Mutating a nanobody against a YwqK family antitoxin

The starting design is a 113-residue nanobody (VHH), and its target is a toxin-antitoxin system YwqK family antitoxin from an unclassified Candidatus Margulisiibacteriota bacterium, possibly a single domain of it.

Target: MKQSTEEKIDGIHKEYHNNGALKSETTYKNGRVDGVTKEYDKDAQLIKEVPYKNAVKEGLCKYYFDNGNVRAEVAYQKNRQNGIGRMYNELGELKAEASWKNGKLDGVYKEYHTGGVIHFIDLYKNGIKVNHEVHNQNG

Starting design: QVQLQESGGGLVQAGGSLRLSCAASGNIFSDGDMGWYRQAPGKEREFVAAINFFGITKYADSVKGRFTISRDNAKNTVYLQMNSLKPEDTAVYYCASSDLKYWGQGTQVTVSS

The predicted pose of the binder on its target:
């Protein structure tokens, strides 16, 4: 059941975990979510940031490891994945890059070995893998 | 902190199907592979399947074409659809995060001939 809509006061709206720790901060402008929503775990560590513009996801979402390093970046445009997404290991090394268009994989997908050497490259078109190229660590 | 809970295990006849679920509580990190591992009696734990946040899947050769991993981000749940089950698929199946830091308790799958 959807809650009835009421105009929110501009500024930061906070929610809390059962243990009292901050769970989320959501920014409202002109009655709509606008700005970066931040989410925290029960130990008060930042776990993700979601940028909104006029109630839709717009910009780079970031997800974090418990050590504070970026775990993943996901690009959105008008609530759809669009642009480059990236995944990292706990040491901050790039694990994968994905290209997105209108919510679907489109373009180059790369995975990396530890140390930044490309493991393989896939090419996607409209969500469908159309090419695969392996780059072995030995070669 | 992330907690993982498996369900859907059980006893099934060879050739049958099961669907395992792995629900994450709290705020799961969506950076990398969530996956399934299995351990048969007297054997080492082995990789079965993984899916990353981008929806890219990987499978062990022994399960390719028979098992399908999928993800429902809205429910923070990863699934393993197991078809054409064989007695050698008998094992405890574990859900795990890609960094192998978080593990579920395991669910028993037994495939009788």
């Amino acid at each position: 059941m959807k809650q009835s809509t009421e105009e929110k006061i501009d500024g930061i709206h906070k929610e809390y975990h059962n243990n009292g720790a901050l769970k989320s901060e959501t920014t409202y402008k002109n009655g709509r979510v606008d700005g970066v929503t931040k989410e925290y775990d029960k130990d008060a560590q930042l776990i993700k940031e979601v940028p909104y513009k006029n109630a839709v996801k717009e910009g780079l979402c970031k997800y974090y490891f418990d050590n504070g390093n970026v775990r993943a970046e996901v690009a959105y445009q008008k609530n759809r994945q669009n642009g480059i997404g990236r995944m990292y290991n706990e040491l901050g090394e790039l694990k994968a890059e994905a290209s997105w268009k209108n919510g679907k994989l489109d373009g180059v997908y790369k995975e990396y070995h530890t140390g930044g050497v490309i493991h393989f490259i896939d090419l996607y078109k409209n969500g469908i893998k159309v090419n695969h190229e392996v780059h072995n660590q030995n070669g | 902190q992330v907690q993982l809970q498996e369900s859907g295990g059980g006893l099934v006849q060879a050739g049958g199907s099961l669907r395992l679920s792995c629900a994450a509580s709290g705020n799961i990190f969506s950076d990398g592979d969530m996956g399934w591992y299995r351990q048969a009696p007297g054997k080492e734990r082995e990789f079965v399947a993984a899916i990353n946040f981008f929806g890219i899947t990987k499978y062990a050769d022994s399960v390719k074409g028979r098992f399908t991993i999928s993800r429902d981000n809205a429910k923070n749940t990863v699934y393993l659809q197991m078809n054409s089950l064989k007695p050698e698929d008998t094992a405890v199946y574990y859900c795990a995060s890609s960094d192998l830091k978080y593990w579920g308790q395991g669910t028993q799958v037994t495939v009788s001939s």

Numbering is sequential along each chain and follows no antibody scheme. However plausible they look, all structures and binding effects here are computed, not measured.

The nanobody sits mainly on the target's strands. In CDR2, F54 lies against target G85, R86, M87, A98 and W100, and F53 against target Y63. Binder N52 rests on target M87 and hydrogen-bonds to target Y109, while I56 covers target L105 and Y109. In CDR1, N27 meets target I47 and F29 meets target R71. Binder K58 and K101 form salt bridges with target E111 and E90, respectively. This is the first working design.

Round 1. D31N/F53D/F54Y/K58H changes both CDR2 phenylalanines, the lysine paired with target E111, and an aspartate that grazes target F65, R71, M87 and Y88. These mutations are predicted to leave a far poorer binder than the working design. No reliable pose emerges. A charge in place of the ring on target Y63 and the loss of a full positive charge at 58 are both plausible causes.

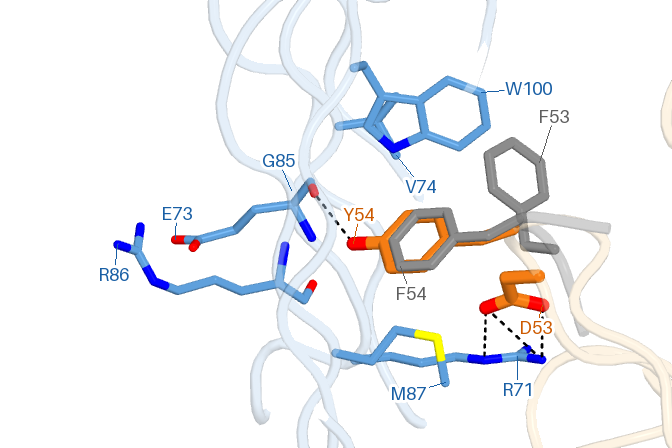
Binder F54Y and F53D near target R71, E73, R86, M87 and W100, with old side chains gray, new ones orange and target residues blue. These views use one predicted model apiece and draw its polar contacts as dashes; the text follows the consensus of the predictions, so the two can differ.

Round 2. F29T/S30R/S98R/Y102W removes the ring on target R71, two serines that brush target R71 and K95, and a tyrosine with no stable partner. The modelled interaction is preserved at about the same level, and the working design stays. The pose shifts, R98 only skims target K95, and the other new residues make no lasting contact. The F29 ring seems dispensable.

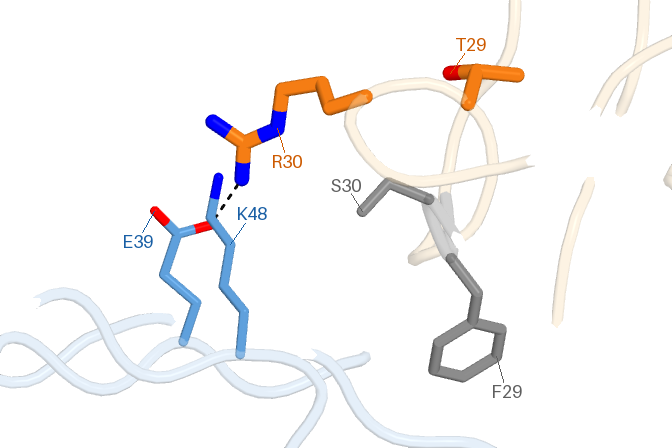
Binder S30R and F29T with target E39 and K48, the old binder overlaid on the new pose.

Round 3. G32D/L100G replaces a glycine at the edge of target M87 and K95 and a leucine with no regular contact. Predicted binding roughly parallels the working design, so neither is kept. D32 lies against target K95 and forms a salt bridge, while G100 finds no partner. The new ion pair may only repay the cost of stripping water from its charges.

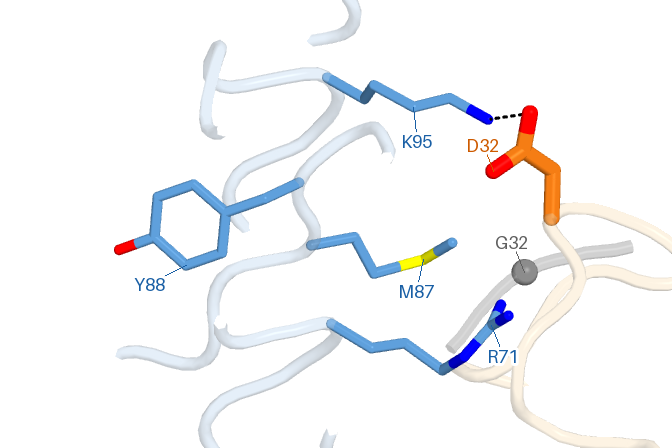
Binder G32D among target R71, M87, Y88 and K95.

Round 4. G32D/N52W repeats the glycine mutation and replaces the asparagine that touches target M87 and Y109. The model says the pair greatly weakens the interface. It cannot place the variant with confidence. Since G32D is tolerated in round 3, suspicion falls on tryptophan, which may be too bulky to stand in for a small hydrogen-bonding amide.

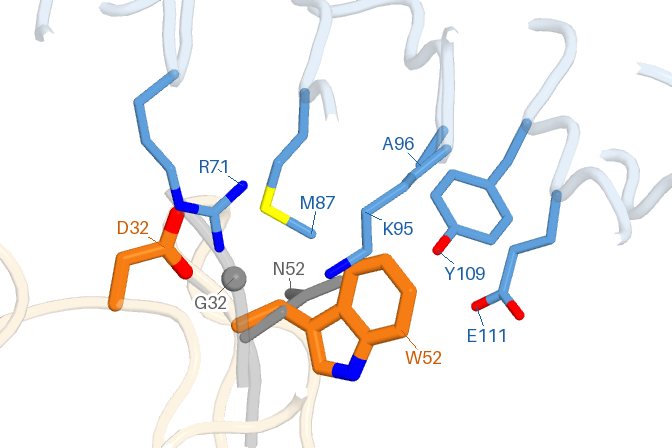
Binder N52W and G32D near target M87, K95, Y109 and E111.

Round 5. G32F/F54D/S98I/D99S alters the same glycine, the ring beside target M87 and W100, the serine near target K95, and an aspartate without a steady partner. The computed verdict is strongly detrimental. No dependable pose results. A carboxylate in the largely nonpolar site of F54 is the likeliest problem, though it is not tested alone.

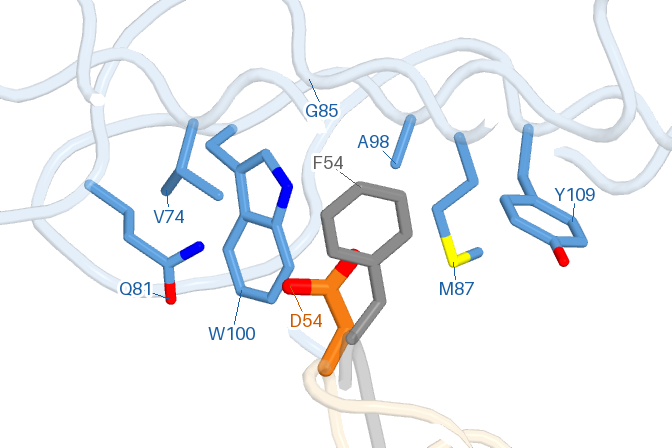
Binder F54D, overlaid on the earlier pose, with target G85, M87, A98 and W100.

Round 6. F29L/D31Y/F53N/I56G changes the residues resting on target R71, Y63, L105 and Y109, along with the lightly engaged D31. The prediction places it far below the working design. The pose is unresolved. F53N and I56G both take hydrophobic surface from CDR2, which could explain the loss.

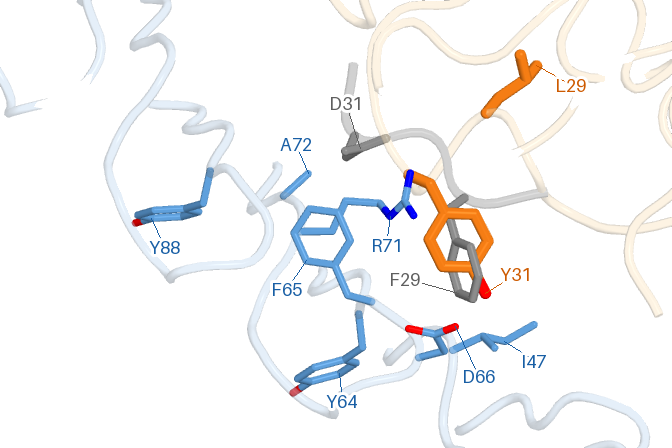
Binder D31Y and F29L, overlaid on the earlier pose, near target I47, F65, D66 and R71.

Round 7. F29L/D31E/F53A/F54Y changes the rings on target R71, Y63 and W100 and lengthens the acid at 31. The result is predicted to be a much poorer binder. Again no pose is trustworthy. As in rounds 1 and 6, both D31 and F53 are replaced, and F53 is the stronger suspect because it makes the firmer contact.

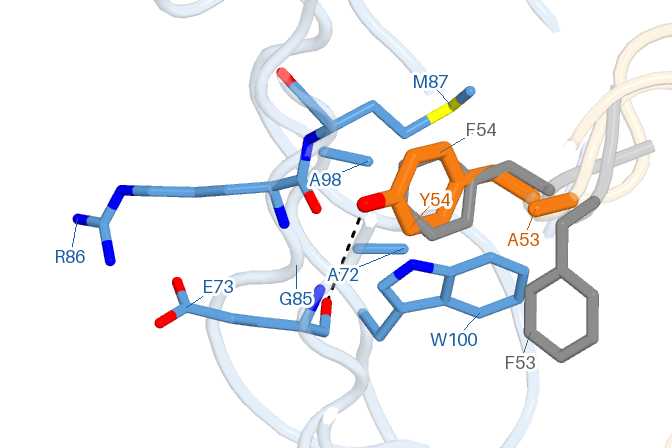
Binder F54Y and F53A near target A72, E73, M87 and W100.

Round 8. F29E/S30Y/N52I/K101R alters two residues beside target R71, the hydrogen-bond partner of target Y109, and the lysine paired with target E90. The modelled interaction is weakened, and the working design is unchanged. There is no convincing pose to inspect. Isoleucine cannot make the asparagine's hydrogen bond, which may contribute.

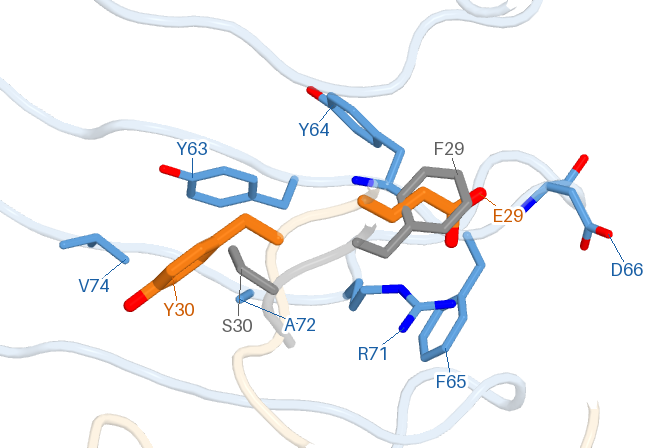
Binder F29E and S30Y, overlaid on the earlier pose, near target Y63, F65, D66 and R71.

Round 9. F29H/S30R/G32F/F54Y changes the two residues beside target R71, the glycine near target M87 and K95, and the ring against target W100. Predicted binding outperforms the working design, and all four mutations are carried forward. Y54 retains contact with target G85, M87, A98 and W100 and adds hydrogen bonds to the backbone of target E73 and R86. F32 lies on target R71, H29 touches target I47 and hydrogen-bonds to target D66, and R30 has no consistent partner.

A hydroxyl that reaches the backbone and a ring where glycine offered no side chain both plausibly help, but the credit cannot be divided. F54Y also appears in rounds 1 and 7, and G32F in round 5, so those losses probably reflect the accompanying mutations.

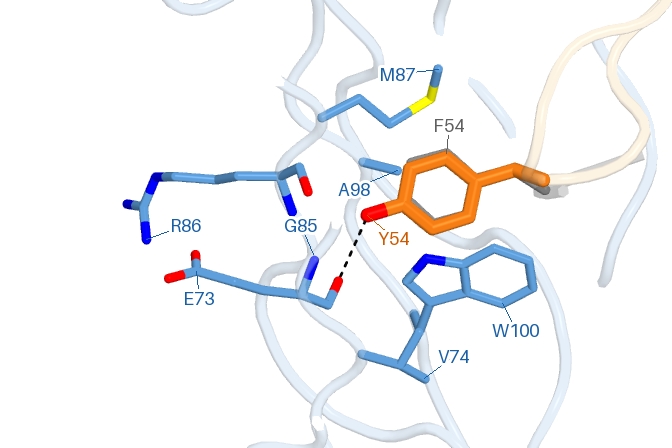
Binder F54Y with target E73, G85, R86, M87, A98 and W100.

Round 10. H29Y/R30N/N52V/F53I replaces the histidine at target I47 and D66, the unpaired arginine, the asparagine at target M87 and Y109, and the ring now touching target Y63, A72 and M87. The model says the interface is greatly weakened. No reliable pose remains. Branched aliphatic side chains at 52 and 53 supply neither the hydrogen bond nor the flat ring, a possible reason.

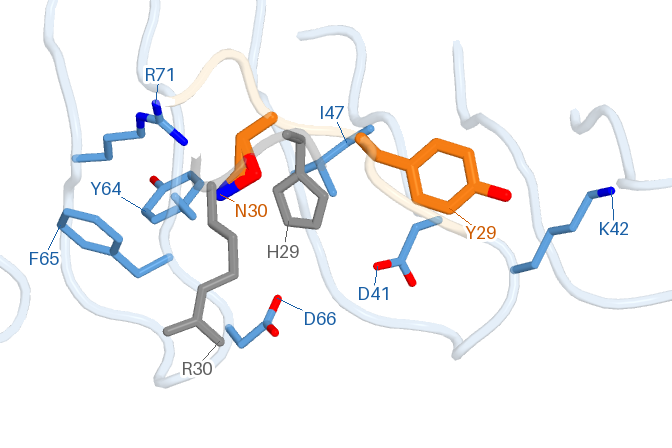
Binder H29Y and R30N, overlaid on the earlier pose, near target D41, I47, D66 and R71.

Round 11. D31I/I56V removes an acid that grazes target R71 and shortens the side chain on target L105 and Y109. The computed verdict is beneficial, and both mutations join the working design. V56 contacts target Y109 and Y124, while I31 has no stable partner. Elsewhere, H29 gains target D41, F32 gains target Y63 and A72, and F53 loses target M87. Binder D99 no longer sits close to the like-charged target E90. The benefit may come from this resettling, and neither mutation is isolated.

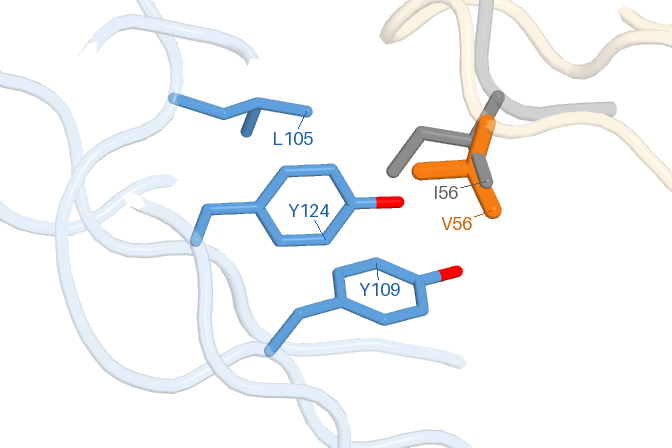
Binder I56V with target L105, Y109 and Y124.

Round 12. F32E/D33I replaces the ring on target Y63, R71 and A72 and an aspartate now salt-bridged to target K95. The prediction puts the variant far below the working design. E32 takes over the bridge to target K95, which I33 hardly reaches. The ion pair is thus relocated while the ring's packing is lost. With round 3, this suggests that an acid at 32 is comparable to glycine but a poor substitute for phenylalanine.

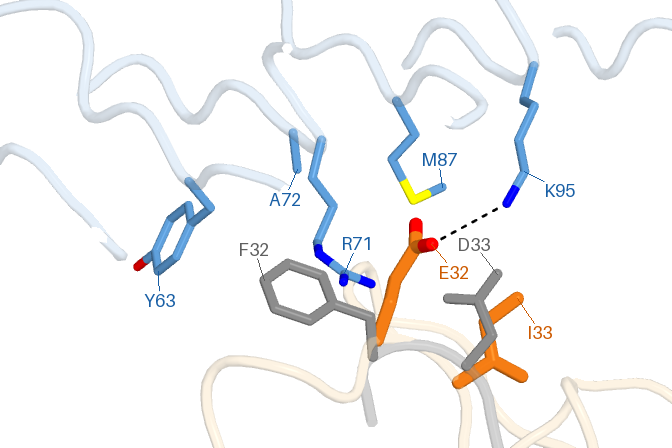
Binder F32E and D33I with target Y63, R71, A72 and K95.

Round 13. D33K/N52S/F53L/Y54R changes the partner of target K95 and the three CDR2 residues spanning target Y63, M87, W100 and Y109. It is predicted to leave a far poorer binder. The model finds no credible pose. Lysine could repel target K95, and arginine probably fits the tyrosine's largely nonpolar site badly.

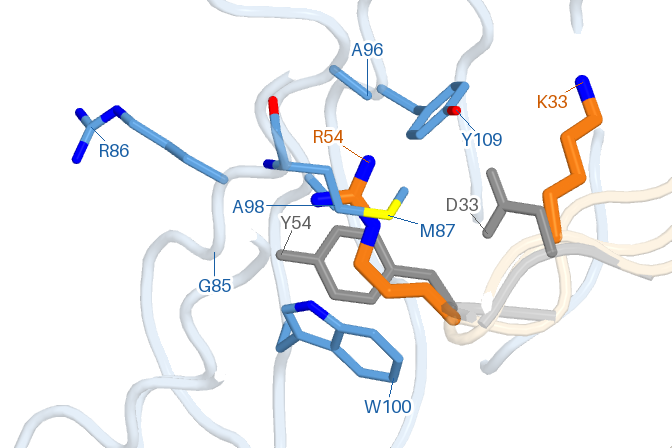
Binder Y54R and D33K, overlaid on the earlier pose, near target R86, M87, A98 and W100.

Round 14. L100G/K101R changes the unengaged leucine and the lysine paired with target E90. The modelled interaction is about preserved, and neither mutation is adopted. R101 keeps the salt bridge, G100 remains out of contact, and binder R30 gains a bridge to target D43 without evident benefit. Either positive side chain appears to serve at 101.

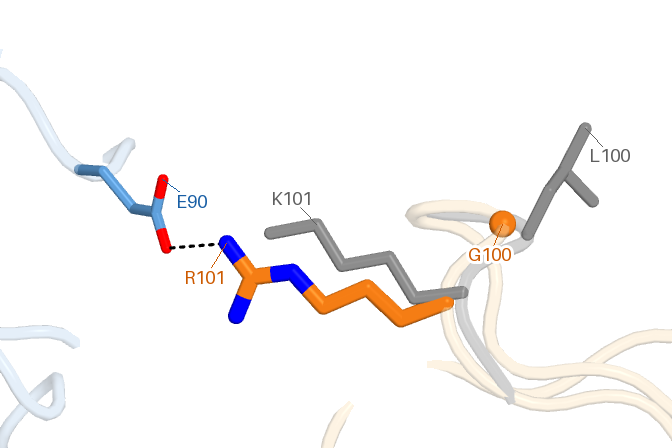
Binder K101R and L100G with target E90.

Round 15. H29N/F32I/Y54T/K101R replaces the histidine at target D41 and I47, the rings at target R71 and W100, and the lysine at target E90. Predicted binding falls far short of the working design. No pose is dependable. K101R is tolerated in round 14, pointing to the three lost rings. Threonine is probably too short to fill the site at 54 or reach its backbone partners.

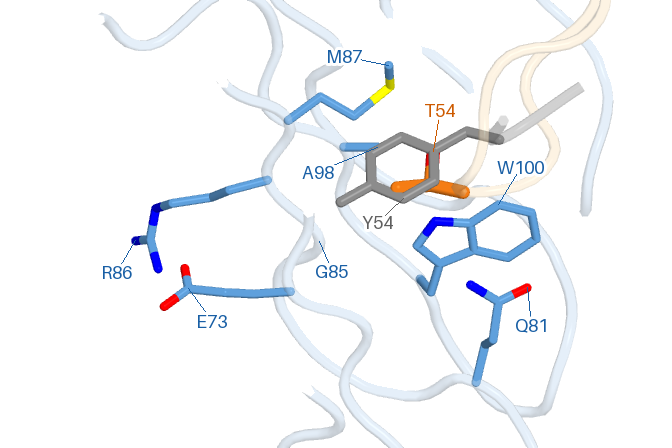
Binder Y54T with target E73, R86, M87, A98 and W100.

The best design is the one from round 11, carrying F29H/S30R/D31I/G32F/F54Y/I56V. It is predicted to bind far better than the start, with moderate confidence in the interface.

Final design: QVQLQESGGGLVQAGGSLRLSCAASGNIHRIFDMGWYRQAPGKEREFVAAINFYGVTKYADSVKGRFTISRDNAKNTVYLQMNSLKPEDTAVYYCASSDLKYWGQGTQVTVSS

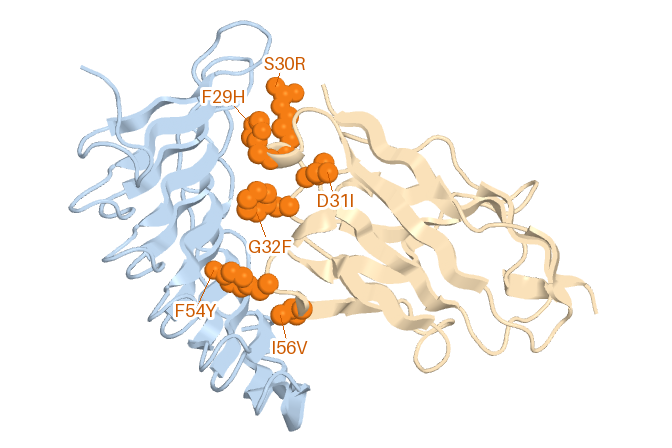
The whole final complex, with the target pale blue, the binder pale orange and side chains that differ from the start as orange spheres.

The predictions favor an aromatic core on this target's strands. That means tyrosine at binder 54, lying against target M87, A98 and W100 and hydrogen-bonding to the backbone of target E73 and R86, with phenylalanines at 53 and 32 on target Y63 and A72, the latter also on target R71. They favor a small amide at 52 for target Y109 and a compact hydrophobe at 56 for target Y109 and Y124.

Around this core, the favored design has complementary charges: an acid at binder 33 for target K95, and bases at 58 and 101 for target E111 and E90. Binder H29 meets target D41 and I47. Binder R30 bridges to target D66 and makes a backbone hydrogen bond with target R71 in the final model, though its contacts vary between models.

The predictions argue against replacing N52 or F53, putting a charged or small residue at 54, or trading the ring at 32 for a salt bridge. Each of these comes bundled with other mutations, so the individual costs remain inferences.